Engineer: A tryptophan on one of the target's helices is the landmark of this site. The target is an ENTH domain-containing protein from Euteleostomi, and the binder is a 70-residue minibinder.

Target: MRGDWGGAGARPISPPLTSLLQTVSINKAINAQEVAVKEKHARTCILGTHHEKGAQTFWSVVNRLPLSGNAVLCWKFCHVFHKLLRDGHSNVLKDSVRYKNELSDMSRMWFSA

Starting binder: MDLAIILLPLKILAGALGGKDKEAVKKLAKEVEEAIKKAEENGEEATEENYPELIKKYDKLLDDISKPPQ

In silico complex, binder last:
């Protein structure tokens, strides 16, 4: 009944739990493991956009990923991003336009080289 | 949805993949580029509403290459 944190010792909780849970979900969906994106993890990423009413956490995580150096990461990113555009919060598109120029710069490095 | 937003992941993926998957992604990226150019010439937006067949191809391509690259 009480909302006690019942841990054996105090553990620092630095980030807000919701942002941390979204970050974990994104990392589970988009990682270097050579397996297909699991729908469970994609669905959790989608729900995260509805919770935050946007995609700021998604792009925060993706910006730290070495997409230019790993085909598995690129492929999983494209898959999850498409799912977010289809099923995520309507603000996903607006938030993603901001990063369009960054994607264009990366694309020119890869495609035109 | 603006087609330009999917063009760039397609180009990144084309750079990262090999074999027939690379060629399939490059072909779709070229089709999307041509659609964007045509829309600009006509004074319209290159959107999913205007080019739904390209978005369907994109969906199918991602499903077809959902296996990790080898």
């Amino acid at each position: 009944m009480r909302g006690d944190w019942g841990g054996a010792g105090a553990r620092p909780i630095s980030p807000p739990l919701t942002s941390l849970l979204q970050t974990v979900s994104i990392n589970k969906a988009i990682n270097a493991q050579e397996v297909a994106v699991k729908e469970k993890h994609a669905r959790t990423c989608i729900l995260g956009t509805h919770h935050e009413k946007g995609a700021q956490t998604f792009w925060s995580v993706v910006n730290r990923l070495p997409l230019s150096g790993n085909a598995v990461l690129c492929w999983k990113f494209c898959h999850v991003f498409h799912k977010l555009l289809r099923d995520g919060h309507s603000n996903v598109l607006k938030d993603s336009v901001r990063y369009k120029n960054e994607l264009s710069d990366m694309s020119r490095m890869w495609f035109s080289a | 949805m603006d087609l330009a937003i999917i063009l760039l992941p397609l180009k990144i993926l084309a750079g990262a993949l090999g074999g027939k998957d690379k060629e399939a992604v490059k072909k779709l990226a070229k089709e999307v580029e041509e659609a964007i150019k045509k829309a600009e010439e006509n004074g319209e937006e290159a959107t999913e509403e205007n080019y739904p067949e390209l978005i369907k191809k994109y969906d199918k391509l991602l499903d077809d290459i959902s296996k990790p690259p080898q």

Analyst: That is the target's Trp75. The binder's first helix lies along a largely hydrophobic surface beside it, while its third helix faces the target's His82 and Arg86. Every structure and outcome here is the output of a prediction model, with no binding measurements behind it.

Engineer: Is the L62M candidate a poorer binder than the starting design?

Analyst: No, it is predicted to bind far better, and it becomes the working design. Leu62, in the third helix, rests against the target's His82. Methionine keeps that contact and also reaches the target's Cys78, probably because its unbranched chain extends farther. The binder's Tyr58 takes over from Asp59 in hydrogen bonding to His82.

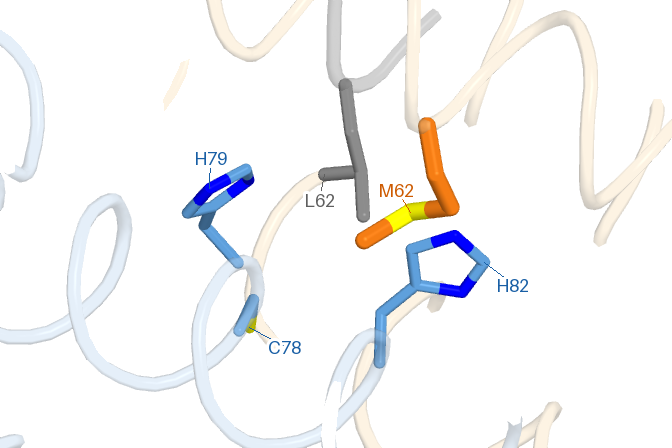
L62M beside the target's Cys78, His79 and His82, with the old side chain gray, the new one orange and target residues blue. Each close-up shows one of several predicted models, with close polar atoms joined by dashes; the discussion ignores those that don't recur across predictions.

Engineer: Should E48P+K67Y be considered a downgrade from the working design?

Analyst: Yes, a large predicted downgrade. The loop residue Glu48 forms a salt bridge with the target's Arg86, and proline makes no lasting contact in its place. Loop position 67 only grazes the target's Trp75 as either lysine or tyrosine. The lost charge pair is a plausible cause, but the substitutions cannot be separated.

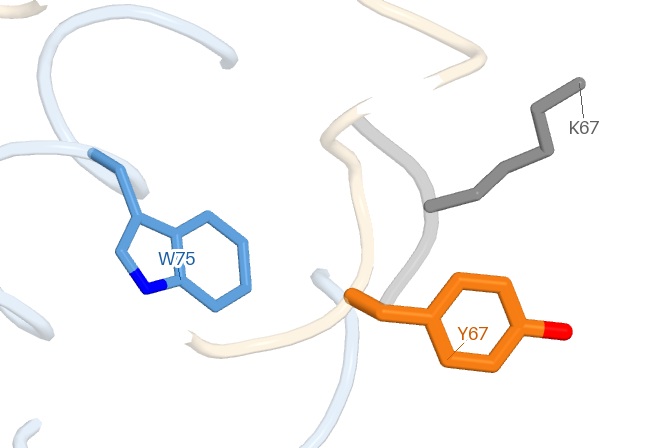
K67Y near the target's Trp75.

Engineer: How would you characterise the effect of A16P?

Analyst: Unfavourable: modelled binding suffers. Ala16, in the first helix, touches the target's Ala71, and proline adds Cys74. However, proline lacks the backbone hydrogen a helix uses for bonding, so it may distort this segment. The binder's Ile5 and Ile12 lose the target's Phe81 and Phe77, respectively, though other contacts form.

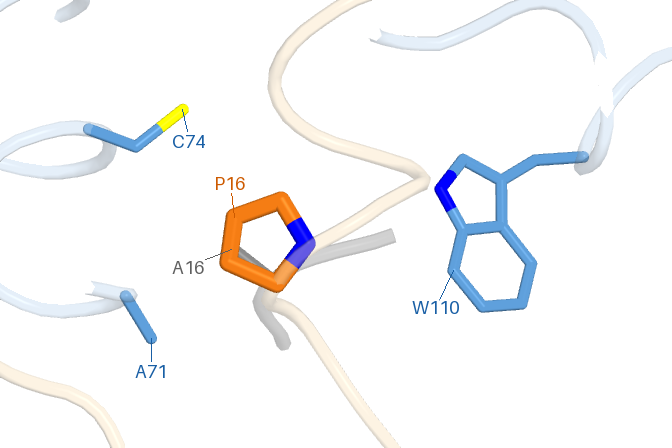
A16P with the target's Ala71, Cys74 and Trp110.

Engineer: Does L13E reduce binding?

Analyst: Yes, predicted binding falls. Leu13, in the first helix, lies against the target's Trp75 and Cys78, while glutamate keeps only Cys78. A charged group is probably a poor replacement for hydrocarbon next to the tryptophan ring.

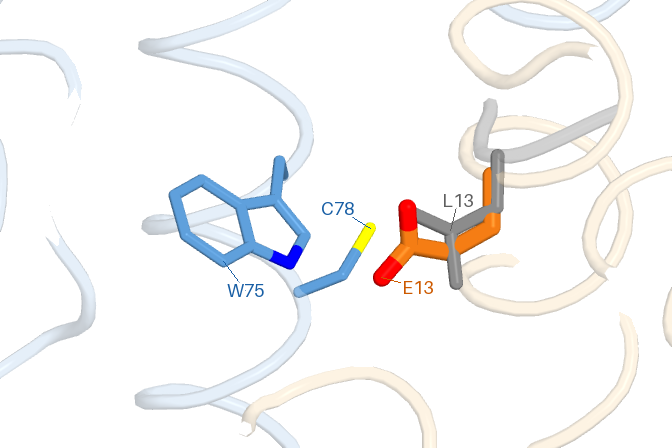
L13E beside the target's Trp75 and Cys78.

Engineer: Is P9K likely to hurt the interaction?

Analyst: Yes, it is expected to hurt badly. Pro9, also in the first helix, nestles against the target's Cys78 and Phe81. With lysine, the prediction gives no reliable placement, so there are no new contacts to interpret. A long, charged side chain may not fit where a compact nonpolar ring does.

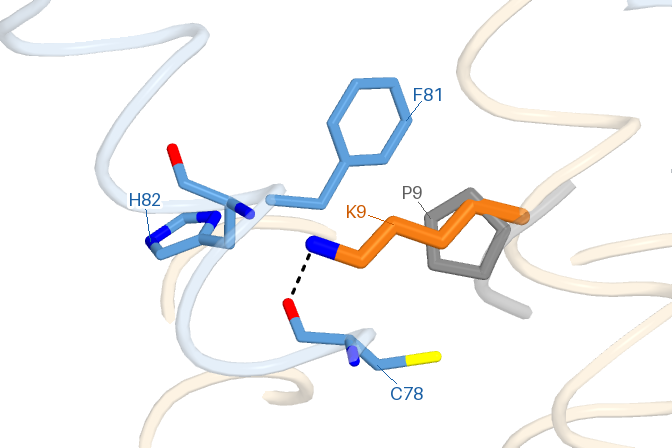
P9K with the target's Cys78, Phe81 and His82.

Engineer: Is I12M a gain, a loss or neutral for binding?

Analyst: A predicted gain, and it joins L62M in the working design. Ile12, in the first helix, meets the target's Cys74, Phe77 and Cys78. Methionine retains them and extends to Met106, Ser107 and Trp110. Its flexible chain seems to fill the space between these two stretches of target helix more completely.

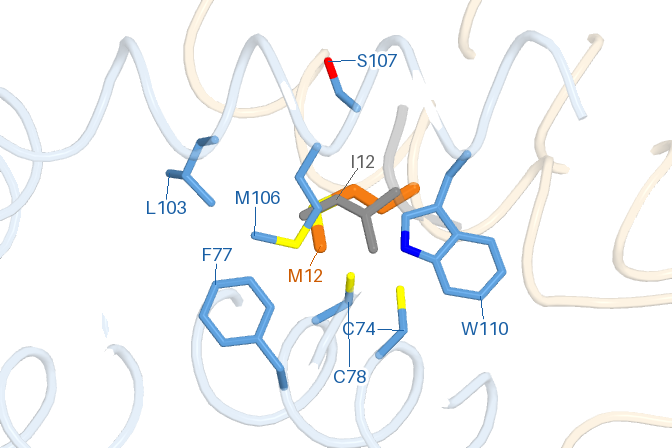
I12M among the target's Cys74, Phe77, Cys78, Leu103, Met106, Ser107 and Trp110.

Engineer: Is the A16I candidate a poorer binder than that design?

Analyst: No, it is modelled as a better binder, so the substitution stays. Ala16 now touches the target's Ala71, Cys74 and Trp110. Isoleucine adds Trp75, and the binder's Met12 gains the target's Leu103. The position apparently has room for more hydrophobic bulk, provided the backbone keeps the hydrogen bonding that proline denies it.

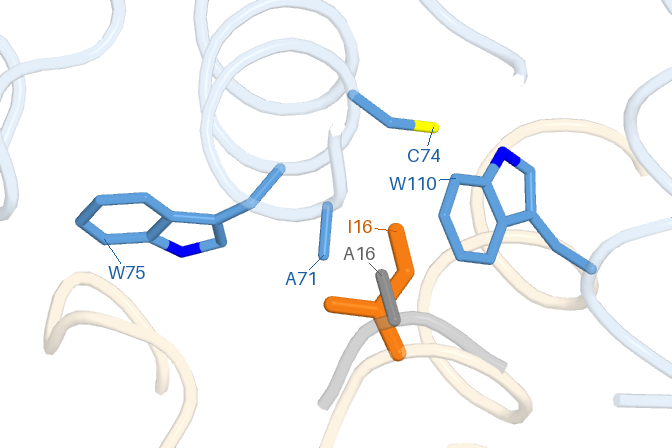
A16I with the target's Ala71, Cys74, Trp75 and Trp110.

Engineer: Would D59I be a downgrade?

Analyst: Yes, a steep one in the prediction. Asp59, in the third helix, forms a salt bridge with the target's Arg86. Isoleucine still touches the arginine but cannot pair with its charge, and the binder's Glu48 loses its bridge too. The binder's Asp63 picks up Arg86, which apparently does not compensate.

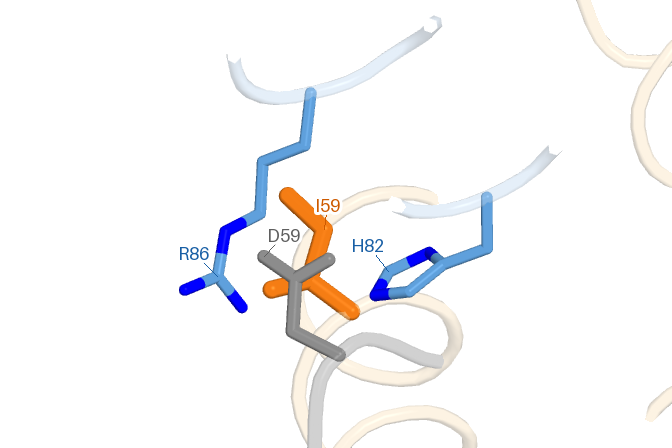
D59I beside the target's His82 and Arg86.

Engineer: What is the effect of D63F?

Analyst: Unfavourable: computed binding weakens. In the working design, Asp63 of the third helix makes a salt bridge with the target's Lys83. Phenylalanine finds no stable partner, so it seems to give up a charge pair without burying its ring against the target.

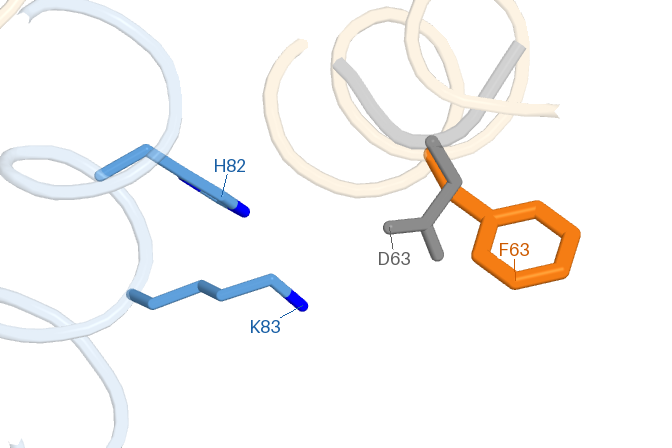
D63F near the target's His82 and Lys83.

Engineer: Does M62E reduce binding?

Analyst: Yes, it lowers predicted binding. Glutamate stays against the target's His82 and hydrogen bonds to His79, but it gives up methionine's contact with Cys78. The binder's hydrogen bond to His82 also passes from Tyr58 back to Asp59. The new polar contact seems worth less than the nonpolar reach it replaces.

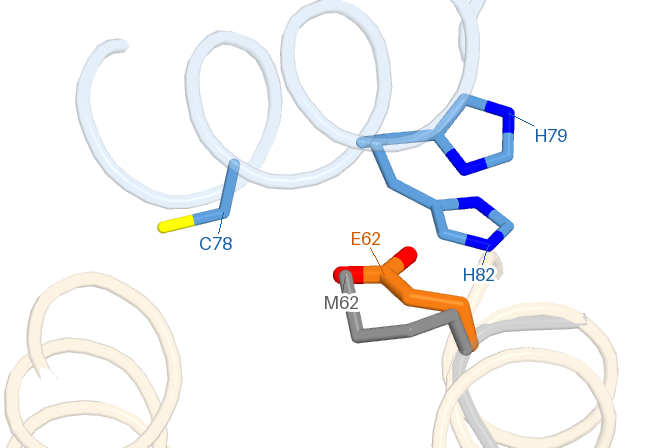
M62E with the target's Cys78, His79 and His82.

Engineer: Is M62V+K67M likely to hurt the interaction?

Analyst: Yes, the expected damage is large. The shorter valine touches the target's His79 and His82 but misses Cys78. Methionine at 67 meets the target's loop residue Ala36, where lysine only brushes Trp75. Losing Cys78 fits the other results at position 62, although either substitution could contribute.

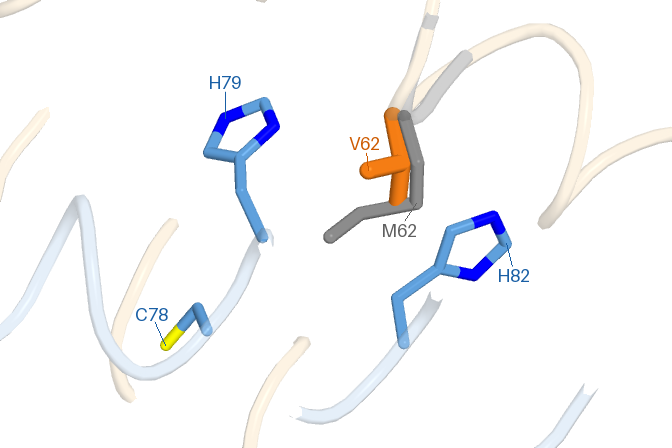
M62V with the target's Cys78, His79 and His82.

Engineer: Gain, loss or neutral for D59L?

Analyst: A large predicted loss. Leucine lies against the target's His82 and Arg86, but the salt bridges from the binder's Asp59 and Glu48 both vanish, as does Tyr58's hydrogen bond. Asp63 again shifts to Arg86. Since isoleucine fares similarly, the missing negative charge is a likelier explanation than side-chain shape.

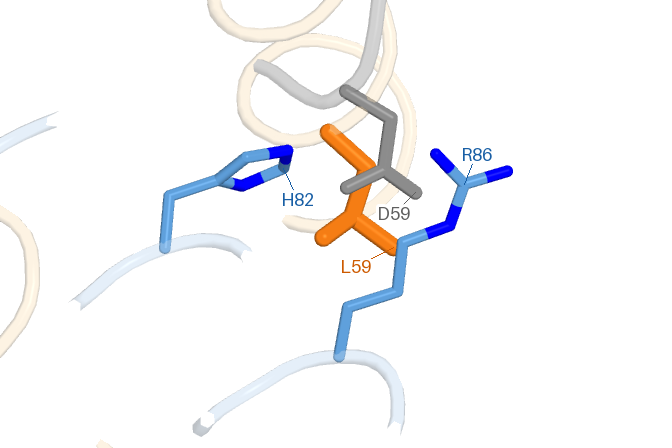
D59L beside the target's His82 and Arg86.

Engineer: Is the I65M candidate a poorer binder than the working design?

Analyst: Yes, it is predicted to be poorer. Ile65, in the loop after the third helix, hydrogen bonds to the target's Trp75 through its backbone. With methionine, that bond goes and only a glancing contact remains. Both residues have the same backbone atoms, so the branched isoleucine may help by holding the loop in position.

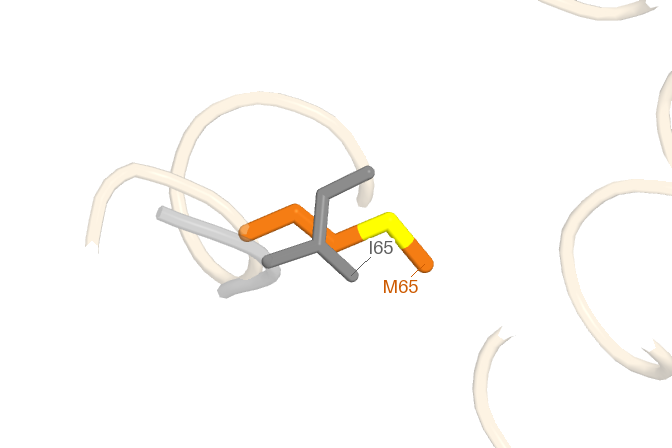
I65M, with no target residue close enough to be drawn.

Engineer: Should Y58H count as a downgrade?

Analyst: Yes, a modelled downgrade. Tyr58, in the third helix, both leans against the target's His82 and hydrogen bonds to it. Histidine preserves the touch but loses the bond, plausibly because its smaller ring cannot put a polar atom where tyrosine's hydroxyl sits.

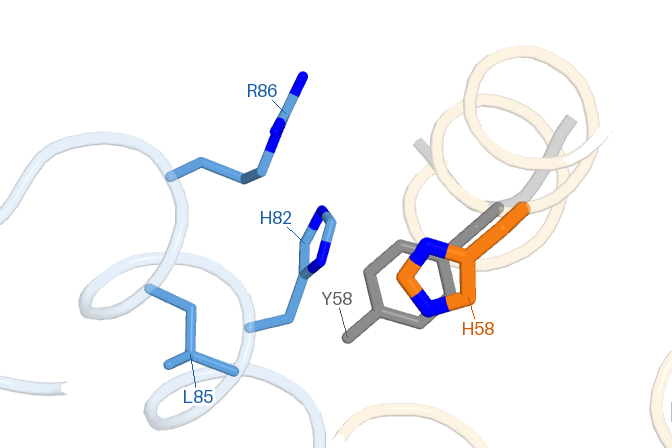
Y58H with the target's His82, Leu85 and Arg86.

Engineer: How would you characterise A14I?

Analyst: Unfavourable: predicted binding declines. At this first-helix position, alanine and isoleucine both contact the target's Phe111, so the contacts do not explain the result. Isoleucine may crowd the spot or support the helix less well.

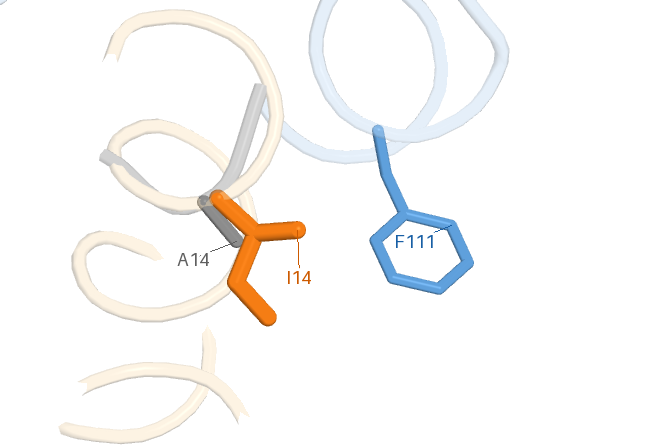
A14I beside the target's Phe111.

Engineer: Does L8K+L17I reduce binding?

Analyst: Yes, sharply, according to the prediction. Leu8, in the first helix, sits against the target's Leu103 and Ser104. Lysine keeps both and adds Ser107, but brings charge beside a hydrophobic residue. Loop position 17 loses its faint contact with the target's Trp75. The binder's Pro9 and Met12 also lose the target's Cys78, suggesting a shifted helix, though neither substitution can be blamed alone.

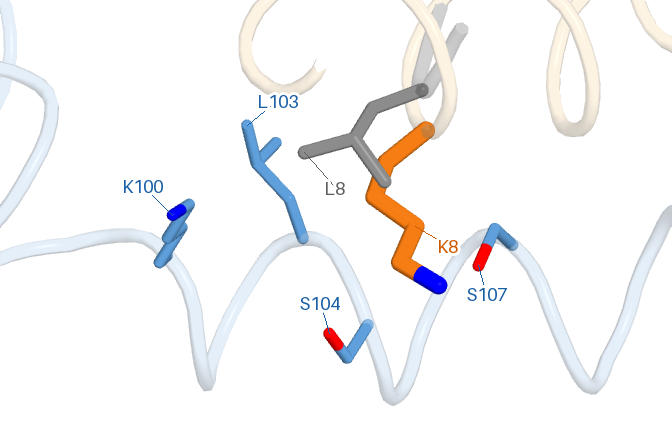
L8K with the target's Lys100, Leu103, Ser104 and Ser107.

Engineer: Is L8V likely to hurt the interaction?

Analyst: No, predicted binding stays about the same, and the working design keeps leucine. Valine retains the target's Leu103 and gives up Ser104, while the binder's Met12 loses Leu103. A smaller nonpolar side chain appears sufficient here.

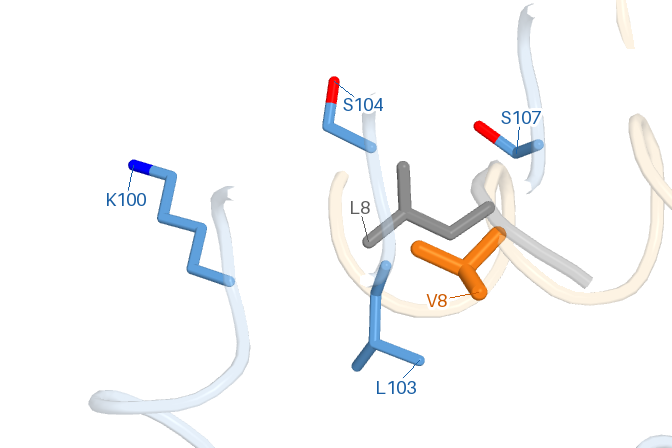
L8V with the target's Lys100, Leu103, Ser104 and Ser107.

Engineer: Is I55V+K67E a gain, a loss or neutral?

Analyst: A predicted gain, and both substitutions enter the working design. Position 55, in the third helix, only skims the target's Arg86 before and after, and position 67 stays equally marginal to Trp75. The binder's Pro69 gains the target's Ala71. The contacts explain little, and neither substitution can take the credit alone.

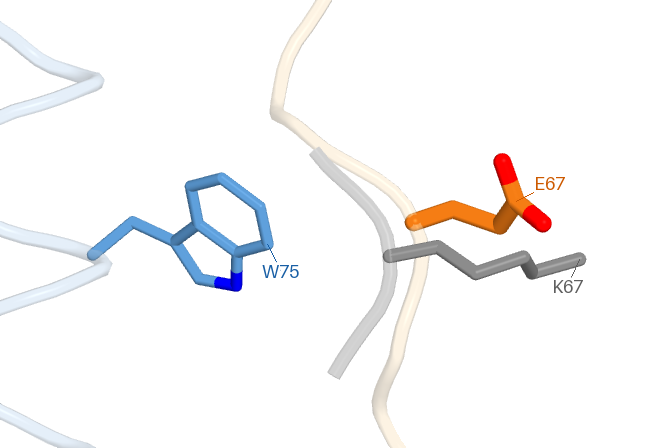
K67E near the target's Trp75.

Engineer: Is the M62L candidate a poorer binder than this working design?

Analyst: Yes, far poorer in the prediction, so methionine stays. Leucine touches the target's His79 and His82 but not Cys78, and the binder's Asp63 loses its salt bridge with the target's Lys83. Leucine, valine and glutamate all miss Cys78, which supports the inference that methionine's reach matters.

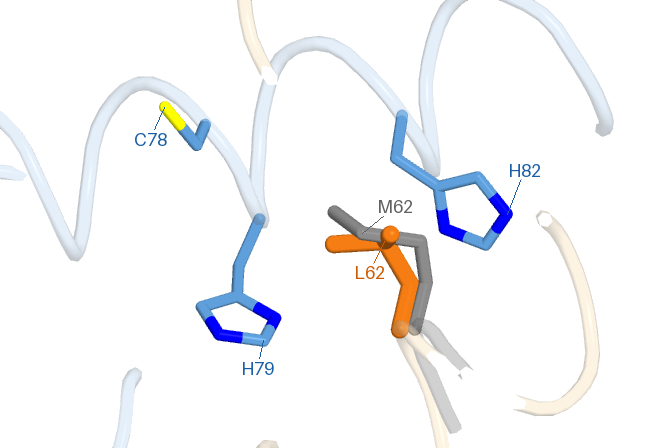
M62L with the target's Cys78, His79 and His82.

Engineer: Which design comes out best overall?

Analyst: The one carrying I12M+A16I+I55V+L62M+K67E. It is predicted to bind far better than the starting design, with a confidently modelled interface.

Final binder: MDLAIILLPLKMLAGILGGKDKEAVKKLAKEVEEAIKKAEENGEEATEENYPELVKKYDKLMDDISEPPQ

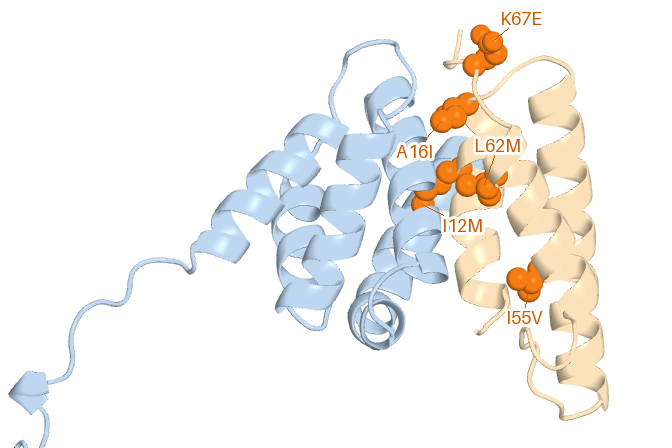
The final complex, with the target pale blue, the binder pale orange and the side chains that differ from the start as orange spheres.

Engineer: So what does this target want from a binder?

Analyst: The predictions favor a closely fitted nonpolar face on the first helix. That means compact Pro9 against the target's Cys78 and Phe81, Leu13 against Trp75, flexible Met12 reaching from Phe77 to Met106, and Ile16 between Trp75 and Trp110. Binder position 8 accepts leucine or valine, while position 14 prefers alanine to isoleucine.

On the third helix, they favor Met62 reaching the target's Cys78 and Tyr58 hydrogen bonding to His82. Acidic side chains suit the target's basic residues, with Asp59 and probably the loop's Glu48 serving Arg86, and Asp63 serving Lys83. In the tail, the binder's Ile65 is worth keeping, and Pro68 and Pro69 lie against the target's Trp75.

The predictions argue against charge at binder positions 9, 13 and 62, proline at 16, shorter branched side chains at 62, and hydrophobic replacements for the aspartates at 59 and 63.